# Designing a nanobody against a Bacillota DNA-binding protein

The target was a DNA-binding protein from Bacillota, or possibly one domain of it.

Target sequence: MGITAITKETRRMSYDEVLESCGMMQLKCLAALVFVGLPLTANELAKKMANSGAIPYFDRNFVHPRLNELVEKGLVEVKGKRKCTVTGKTCAEYYLSDEGMKVILQLL

Starting nanobody, numbered sequentially rather than by an antibody scheme: QVQLVESGGGLVQAEGSLRLSCLVSGDTSNTLFAGWYRQAPGKQREFVARIILGSSTQYADSVRGRFTISKDNSKKTLYLQMGSLQPEDTAVYYCRLRSRTSYWGQGTQVTVSS

Computed backbone of the complex, before any changes:
């Protein structure tokens, strides 16, 4: 456990500290979520991002690990499960947490 | 590194139209937002319009319905089509490209005479 983890538990990180802790693909995922404004499955988000050119082609693997990382950071939440429009299968859907929303809005 | 050069500003009569261009050079693969801001004399810089992840548009309330942001990827150019211009639209208009950091152009003056 590093000193950054302890600091995070004892006080809120600044907006700048949170942004610097995020990789570029994590930031793209946050931006795509705020644009859509609705919870999405990993495949739905990947499809949106591929169609917009944010990732080079449709592949869940560009997105799903980033969503897991963002959940661990408290910037994204699993909002429930539903039938995915891409696969037809029931899977988790994700959206911005309140903290994630604050982070992405500061970029705007 | 990214460089932005605005053009298309000038003097126009009220109710007129103008199209601003922003030529983008450099690596844009990590762009989150691209857009236009403006600053009138004695005022703070304000948001005008942006494109999110290259596809979604947002507008300030004061310009919605009158201005249109667009881009042409083949020309590496971001546009702001400005219609129904009013004296209150007089400002220096800046192109912005946002990745982890912001890149700004030098600005182009738009003056709307009454």
């Amino acid at each position: 456990m590093g000193i950054t983890a302890i600091t995070k538990e004892t006080r809120r990180m600044s907006y700048d500290e949170v942004l610097e802790s995020c990789g570029m693909m994590q930031l793209k995922c946050l931006a795509a979520l705020v644009f859509v404004g609705l919870p999405l499955t990993a495949n739905e988000l990947a499809k949106k991002m591929a169609n917009s050119g944010a990732i080079p082609y449709f592949d869940r693997n560009f997105v799903h690990p980033r969503l897991n990382e963002l959940v661990e950071k408290g910037l994204v939440e699993v909002k429930g499960k539903r039938k995915c429009t891409v696969t037809g299968k029931t899977c988790a859907e994700y959206y911005l947490s309140d903290e994630g929303m604050k982070v992405i809005l500061q970029l705007l | 590194q990214v460089q932005l050069v605005e053009s298309g500003g000038g003097l126009v009569q009220a109710e007129g139209s103008l199209r601003l261009s922003c030529l983008v050079s450099g690596d844009t693969s990590n762009t989150l937002f691209a857009g236009w801001y403006r600053q009138a004399p004695g005022k703070q810089r304000e948001f005008v319009a942006r494109i999110i992840l290259g596809s979604s548009t947002q507008y300030a309330d004061s310009v919605r319905g009158r201005f249109t942001i667009s881009k042409d990827n083949s020309k590496k150019t971001l546009y702001l089509q400005m219609g129904s211009l009013q004296p209150e639209d007089t400002a220096v208009y800046y192109c912005r490209l946002r990745s982890r950091t912001s890149y700004w152009g030098q600005g182009t003056q738009v003056t709307v005479s009454s």

All structures and outcomes here were predicted by a model, not measured, and real binding may differ.

Trial 1. Swapping Arg96 to Met in the binder's CDR3 gave a weaker predicted binder than the starting design. The arginine had only grazed target Leu107 and Leu108, and methionine kept no steady contact. So small a change in contacts explained little, though the lost charge may have mattered. The starting design remained the current lead.

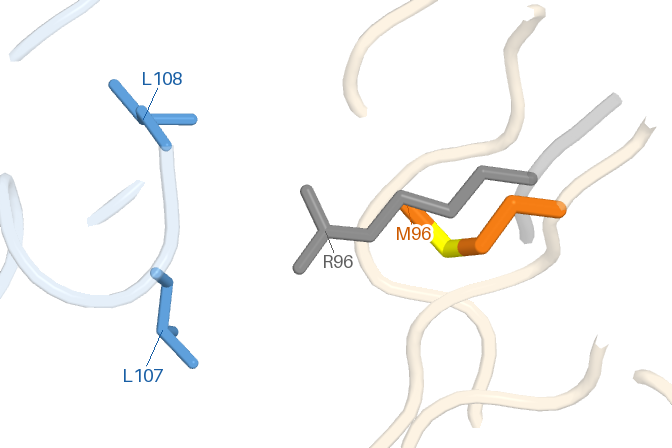
Arg96 to Met near target Leu107 and Leu108, with the old side chain gray, the new one orange and target residues blue. Dashes in these pictures mark polar contacts in a single prediction; a bond that most other predictions lack is treated as absent in the text.

Trial 2. Binding was evaluated for Ile52 to Pro in CDR2 with Arg98 to Val in CDR3, which together were predicted to help. Both positions kept their partners, 52 against target Phe35 and 98 against target Leu107. Around them the fit shifted: binder Leu32 reached target Ala31, binder Phe33 reached Phe35, and the backbone of binder Gly54 hydrogen-bonded to target Ser52, while binder Arg50, Leu53 and Ser56 each lost a contact. Proline may have set the loop's shape, and valine suits a hydrophobic partner, but neither could be credited alone. Both edits entered the current lead.

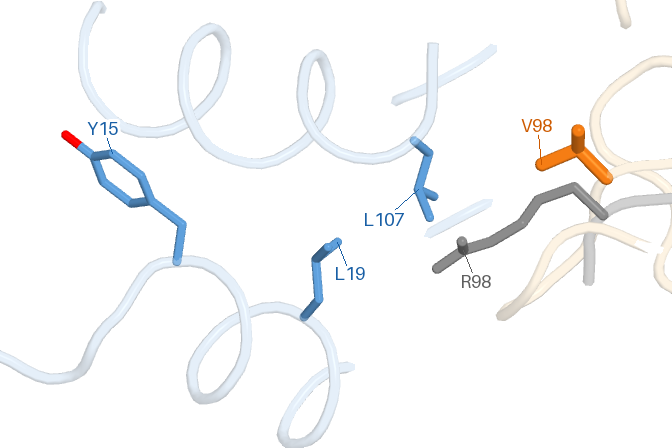
Arg98 to Val beside target Tyr15, Leu19 and Leu107.

Trial 3. Grafting Gly54 to Arg onto the current lead was predicted to loosen its grip greatly. This CDR2 glycine had brought its backbone close enough to bond with target Ser52, whereas the variant could not be placed on the target with confidence. A long, charged side chain probably had no room there.

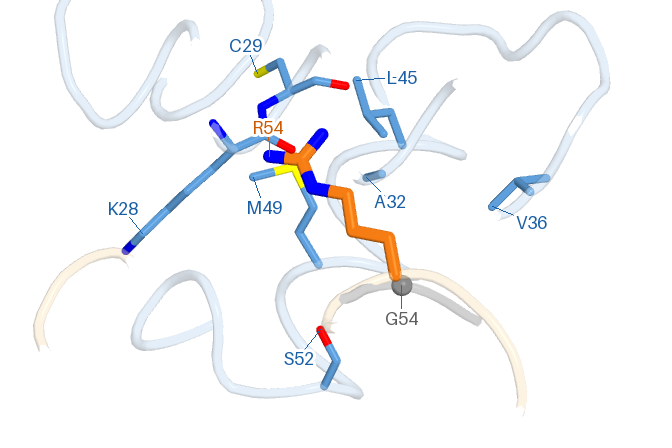
Gly54 to Arg, laid onto the earlier design's pose, among target residues including Lys28, Ala32, Met49 and Ser52.

Trial 4. With Gln58 to Phe in CDR2 and Val98 to Leu swapped in, the binder ended up much weaker in the model. Phenylalanine turned a marginal contact with target Phe35 into real packing, and leucine still lay against target Leu107. However, binder Leu32 lost target Ala31, binder Leu53 lost target Lys28, and the Gly54 hydrogen bond disappeared. One or both larger side chains may have unseated the neighboring loops.

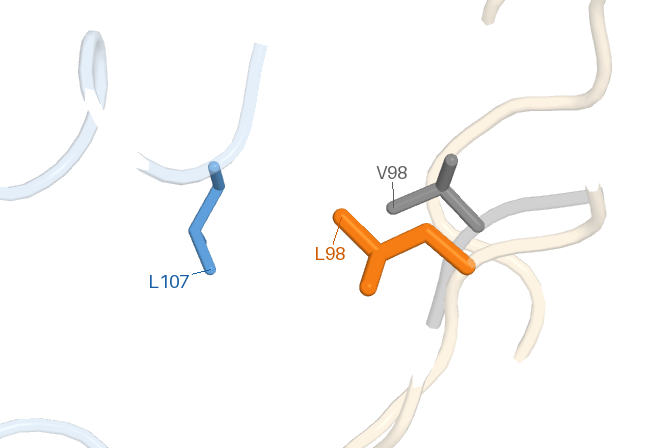
Val98 to Leu next to target Leu107.

Trial 5. Ser29 to Asn in CDR1 and Arg96 to Phe were evaluated together and were predicted to hurt binding badly. Position 29 kept its backbone hydrogen bond to target Lys28, and binder Asn30 added another. In the current lead, Arg96 bonded to the backbone of target Leu107, which a phenyl ring cannot do; Phe96 made no lasting contact, and binder Arg100 slipped off target Leu27. Given trial 1, losing Arg96 was the likelier cause.

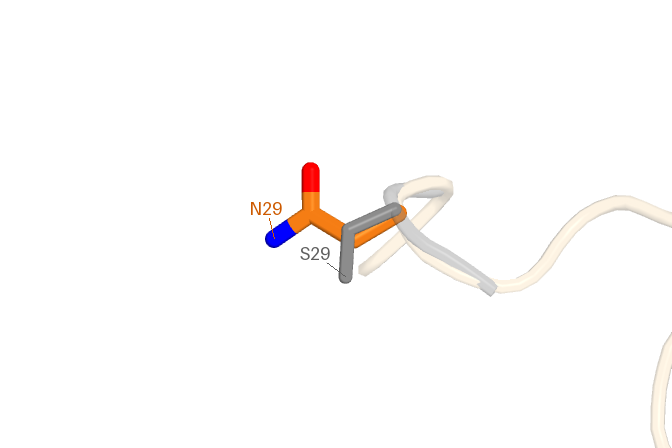
Ser29 to Asn, with no target residue close enough to be drawn.

Trial 6. Putting Pro52 to Ile and Val98 to Leu onto the current lead sharply loosened its predicted grip. Leucine kept target Leu107, but the restored isoleucine scarcely reached target Phe35. Binder Ser55 and Ser56 picked up contacts, while the Leu32, Phe33 and Gly54 interactions gained in trial 2 all vanished. This suggested that those interactions depended on Pro52, Val98 or both.

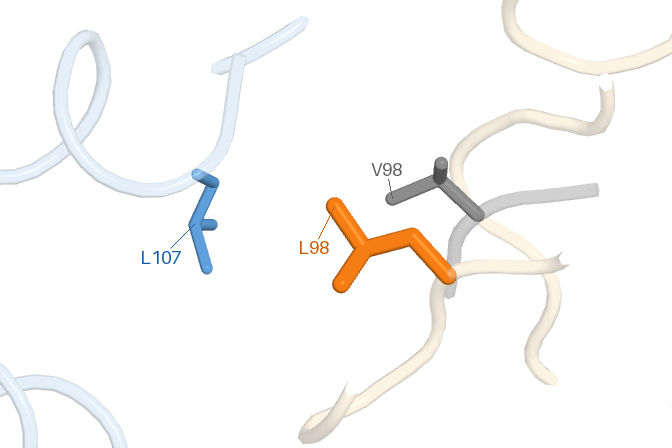
Val98 to Leu shown with target Leu107.

Trial 7. Swapping Arg100 to Asn in CDR3 left the binder predicted to bind much like the current lead. Arginine had hydrogen-bonded to the backbones of target Leu19 and Cys22 and rested on Leu27; the shorter asparagine lay against target Met24 instead. The arginine's bonds were apparently dispensable, perhaps because the new contact compensated. The edit was not kept.

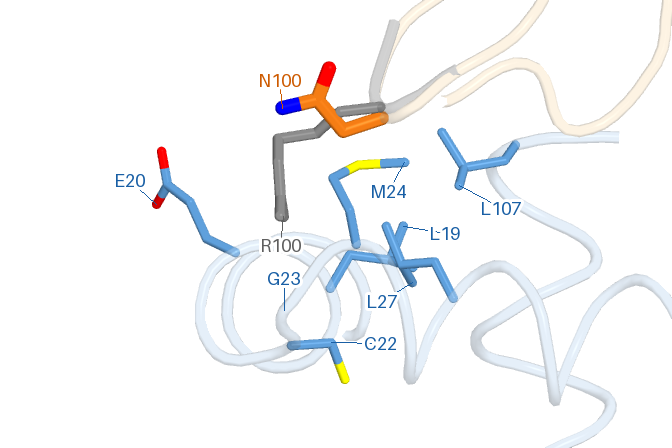
Arg100 to Asn near target Leu19, Cys22, Met24 and Leu27.

Trial 8. Binding was computed for Asn30 to Glu in CDR1, which neither helped nor hurt appreciably. Both side chains rested against target Met24, and the added negative charge formed no salt bridge with nearby target Lys28. The position seemed tolerant of different polar residues, and Asn30 stayed.

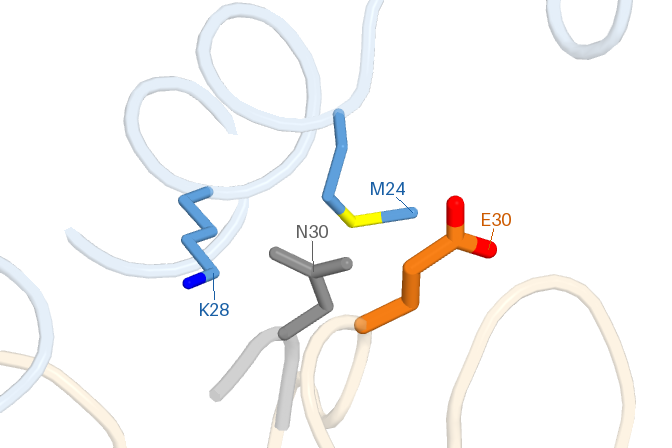
Asn30 to Glu beside target Met24 and Lys28.

Trial 9. Grafting Leu53 to Ile in CDR2 and Arg96 to Pro onto the current lead greatly weakened its modelled hold. Isoleucine kept leucine's contacts with target Lys28 and Ala54 and added Ala31, Ala32 and Phe35. Proline, which cannot donate a hydrogen bond, gave up the link to the target Leu107 backbone, and binder Arg100 again left Leu27. The wider packing may have been outweighed by the loss of Arg96 or by backbone strain from proline.

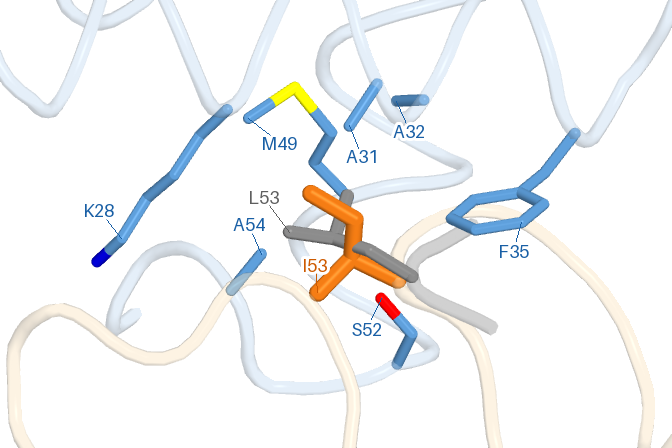
Leu53 to Ile among target residues including Lys28, Ala31, Ala32, Phe35 and Ala54.

Trial 10. With Ser99 to Gly and Arg100 to Gln swapped into CDR3, the binder came out far weaker in the prediction. Serine had only brushed target Leu107, and arginine had engaged target Leu19, Cys22 and Leu27; the variant had no reliable bound position. Since asparagine had been tolerated at 100, a loop made too flexible by glycine was a plausible, though untested, explanation.

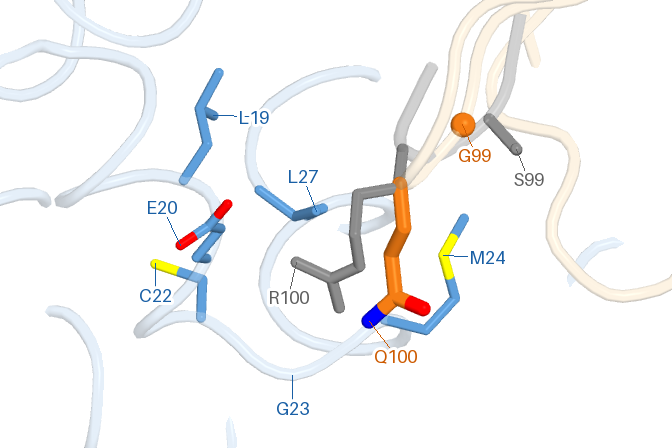
Ser99 to Gly and Arg100 to Gln near target residues including Leu19, Cys22, Met24 and Leu27.

Trial 11. Arg50 to Met and Gly54 to Tyr, both in CDR2, were evaluated as a pair and were expected to hurt binding. Methionine lay on target Phe35 as arginine had. Tyrosine spread across target Lys28, Ala31, Ala32, Met49, Ser52 and Ala54, but the backbone bond to Ser52 was gone and binder Leu53 lost Lys28. Read with trial 3, this suggested that bulk at 54 disturbed the loop even when it found contacts, although Met50 may have contributed.

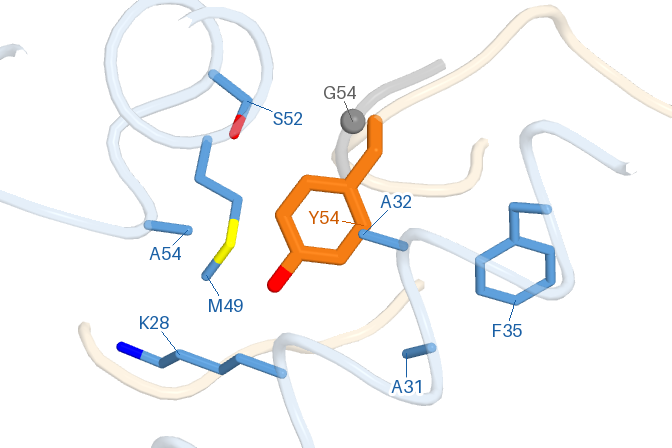
Gly54 to Tyr among target residues including Lys28, Ala32, Met49 and Ser52.

Trial 12. Adding Leu32 to Tyr in CDR1 and Pro52 to Tyr to the current lead was predicted to loosen its grip severely. Leucine had nestled against target Met24, Leu27, Lys28 and Ala31, and proline against target Phe35. With the tyrosines, the model found no convincing way to seat the binder. Either ring may have been too large for these close-fitting positions.

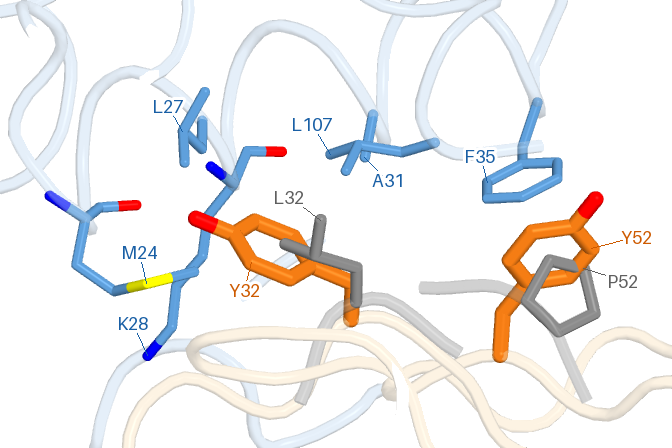
Leu32 to Tyr and Pro52 to Tyr, laid onto the earlier design's pose, near target Met24, Leu27, Lys28, Ala31, Phe35 and Leu107.

Trial 13. Swapping Phe33 to Gly in CDR1 produced a weaker predicted binder. The ring had touched target Phe35 and Leu108, while glycine held on to neither. Removing the side chain probably left this hydrophobic patch uncovered.

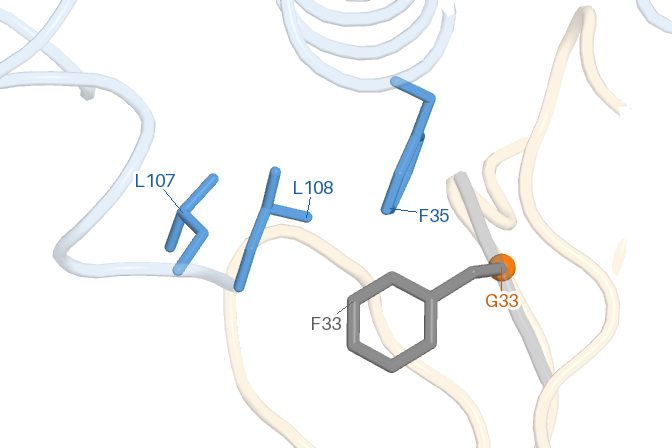
Phe33 to Gly near target Phe35, Leu107 and Leu108.

Trial 14. Binding was evaluated for Ser99 to Lys, which helped in the model. Lysine, like serine, hardly touched target Leu107, so its own contacts did not explain the gain. Elsewhere, binder Asn30 hydrogen-bonded to target Lys28 and binder Ser55 to the backbone of target Phe35, while binder Leu32 lost Leu27. The effect may have been indirect, through the seating of the loops. Lys99 joined the current lead.

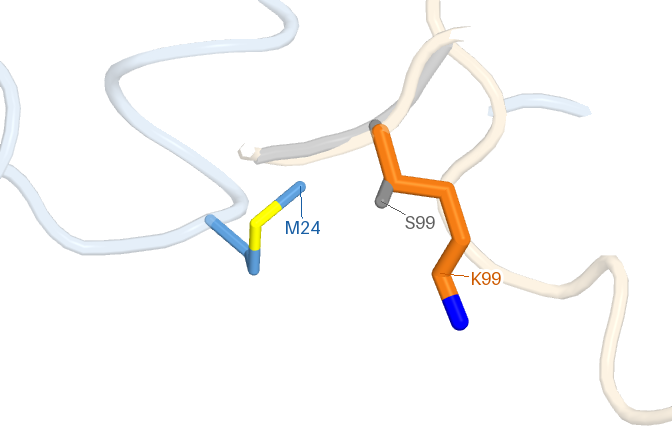
Ser99 to Lys with target Met24.

Trial 15. Grafting Phe33 to Val onto the current lead improved its predicted grip. Valine kept the contact with target Phe35 and gave up Leu108, and its neighbor, binder Leu32, now reached target Leu27, Leu107 and Leu108. A smaller hydrophobic side chain seemingly let Leu32 settle in while still covering Phe35, which glycine had failed to do. Val33 was carried forward.

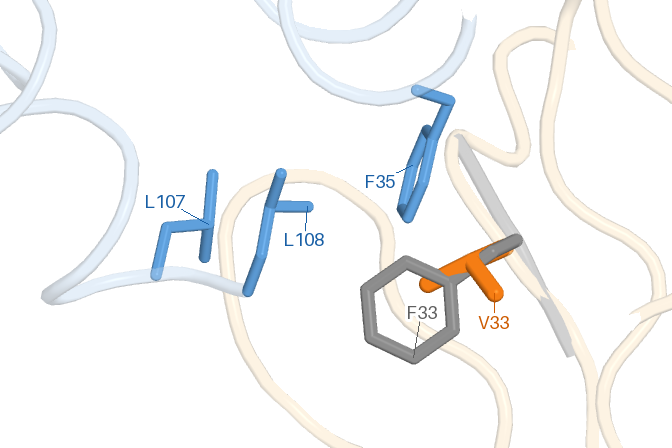
Phe33 to Val beside target Phe35, Leu107 and Leu108.

Trial 16. With Val98 to Leu swapped in alone, the binder ended up weaker by prediction. Leucine touched target Leu108 as well as Leu107, but binder Leu32 lost Leu27 and Leu108, and the Ser55 hydrogen bond went too. The longer side chain probably competed with Leu32 for space, and may have contributed to the losses in trials 4 and 6.

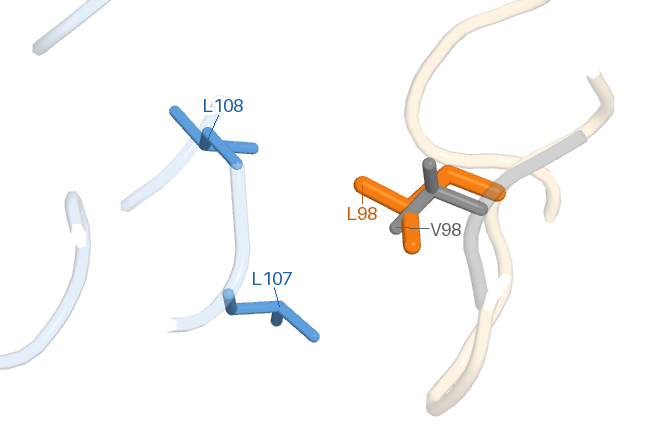
Val98 to Leu against target Leu107 and Leu108.

Trial 17. Ser55 to Phe in CDR2 and Arg96 to Ala were evaluated together and hurt predicted binding greatly. Phenylalanine traded serine's bond to the target Phe35 backbone for packing across target Ala32, Phe35, Val36, Lys48 and Ser52. Alanine could not replace the arginine's backbone bond, by then made to target Leu108. Binder Leu32 also lost Leu27 and Leu107, and binder Arg50 lost Phe35. The result fitted the other Arg96 replacements, but the edits could not be separated.

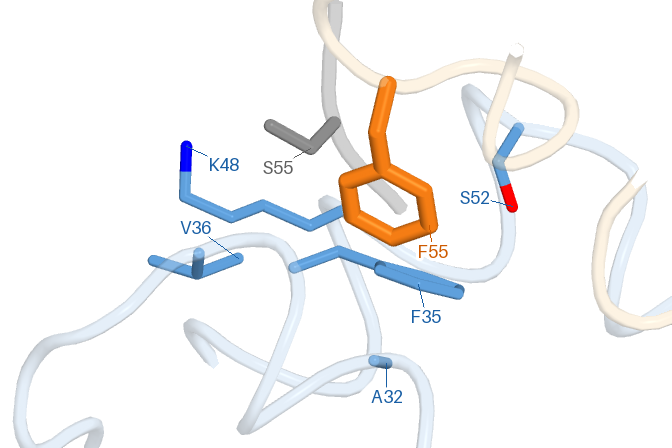
Ser55 to Phe among target Ala32, Phe35, Val36, Lys48 and Ser52.

Trial 18. Grafting Pro52 to Val onto the current lead loosened its modelled grip considerably. Valine still lay on target Phe35, and binder Ser55 gained a contact with target Ser52, but both the Gly54 and Ser55 hydrogen bonds were lost, as was binder Leu32's contact with Ala31. Since valine is similar in size, proline's value probably lay in constraining the CDR2 backbone, which also fitted the results with isoleucine and tyrosine.

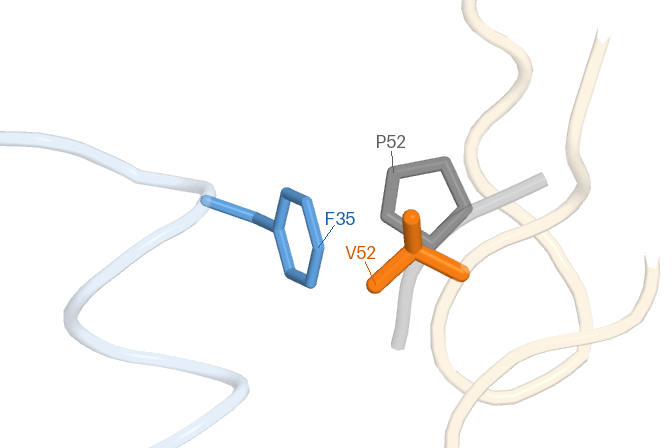
Pro52 to Val against target Phe35.

Trial 19. Swapping Asn30 to Asp left predicted binding about level with the current lead. Aspartate kept the packing on target Met24 and Lys28 and turned the hydrogen bond with Lys28 into a salt bridge, while the Ser55 hydrogen bond was lost. Salt bridges exposed to water often add little, or the two changes may have cancelled. Asn30 was retained.

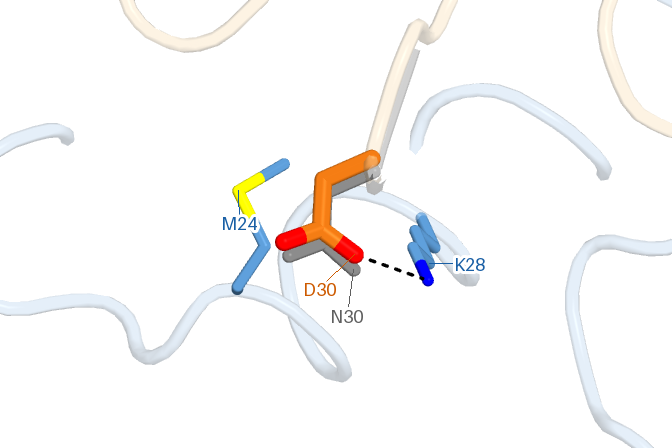
Asn30 to Asp beside target Met24 and Lys28.

The best design overall was the current lead from trial 15, carrying Phe33 to Val, Ile52 to Pro, Arg98 to Val and Ser99 to Lys. It was predicted to bind far better than the start, with a confidently modelled interface.

Final sequence: QVQLVESGGGLVQAEGSLRLSCLVSGDTSNTLVAGWYRQAPGKQREFVARIPLGSSTQYADSVRGRFTISKDNSKKTLYLQMGSLQPEDTAVYYCRLVKRTSYWGQGTQVTVSS

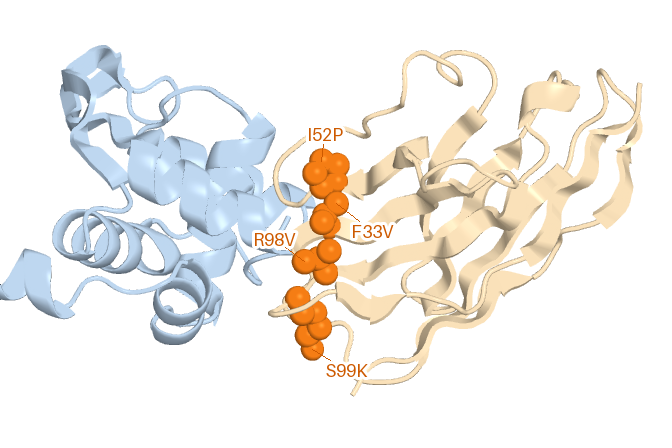
The final complex, with the target pale blue, the binder pale orange and side chains that differ from the start as orange spheres.

Against this target, the predictions favored compact hydrophobic side chains on a largely helical surface. Binder Leu32 spanned target Met24, Leu27, Lys28, Ala31, Leu107 and Leu108, and appeared to fit best with valines at 33 and 98, which covered target Phe35 and Leu107. In CDR2 they favored proline at 52 against Phe35 and glycine at 54 for the backbone bond to target Ser52, with Leu53 between them on target Lys28, Ala32 and Ala54. In CDR3 they favored arginine at 96, bonding to the backbone at the end of the target chain, and lysine over serine at 99, for unclear reasons. Position 30 accepted Asn, Asp or Glu, and position 100 Arg or Asn.

The predictions argued against replacing Arg96 or Pro52, adding bulk at 54, lengthening Val98 or removing the side chain at 33. New aromatic rings at 32, 55 and 58 appeared only in paired edits, all of which fared poorly. Extra contacts at one position were repeatedly no guide to better predicted binding when neighboring residues lost theirs.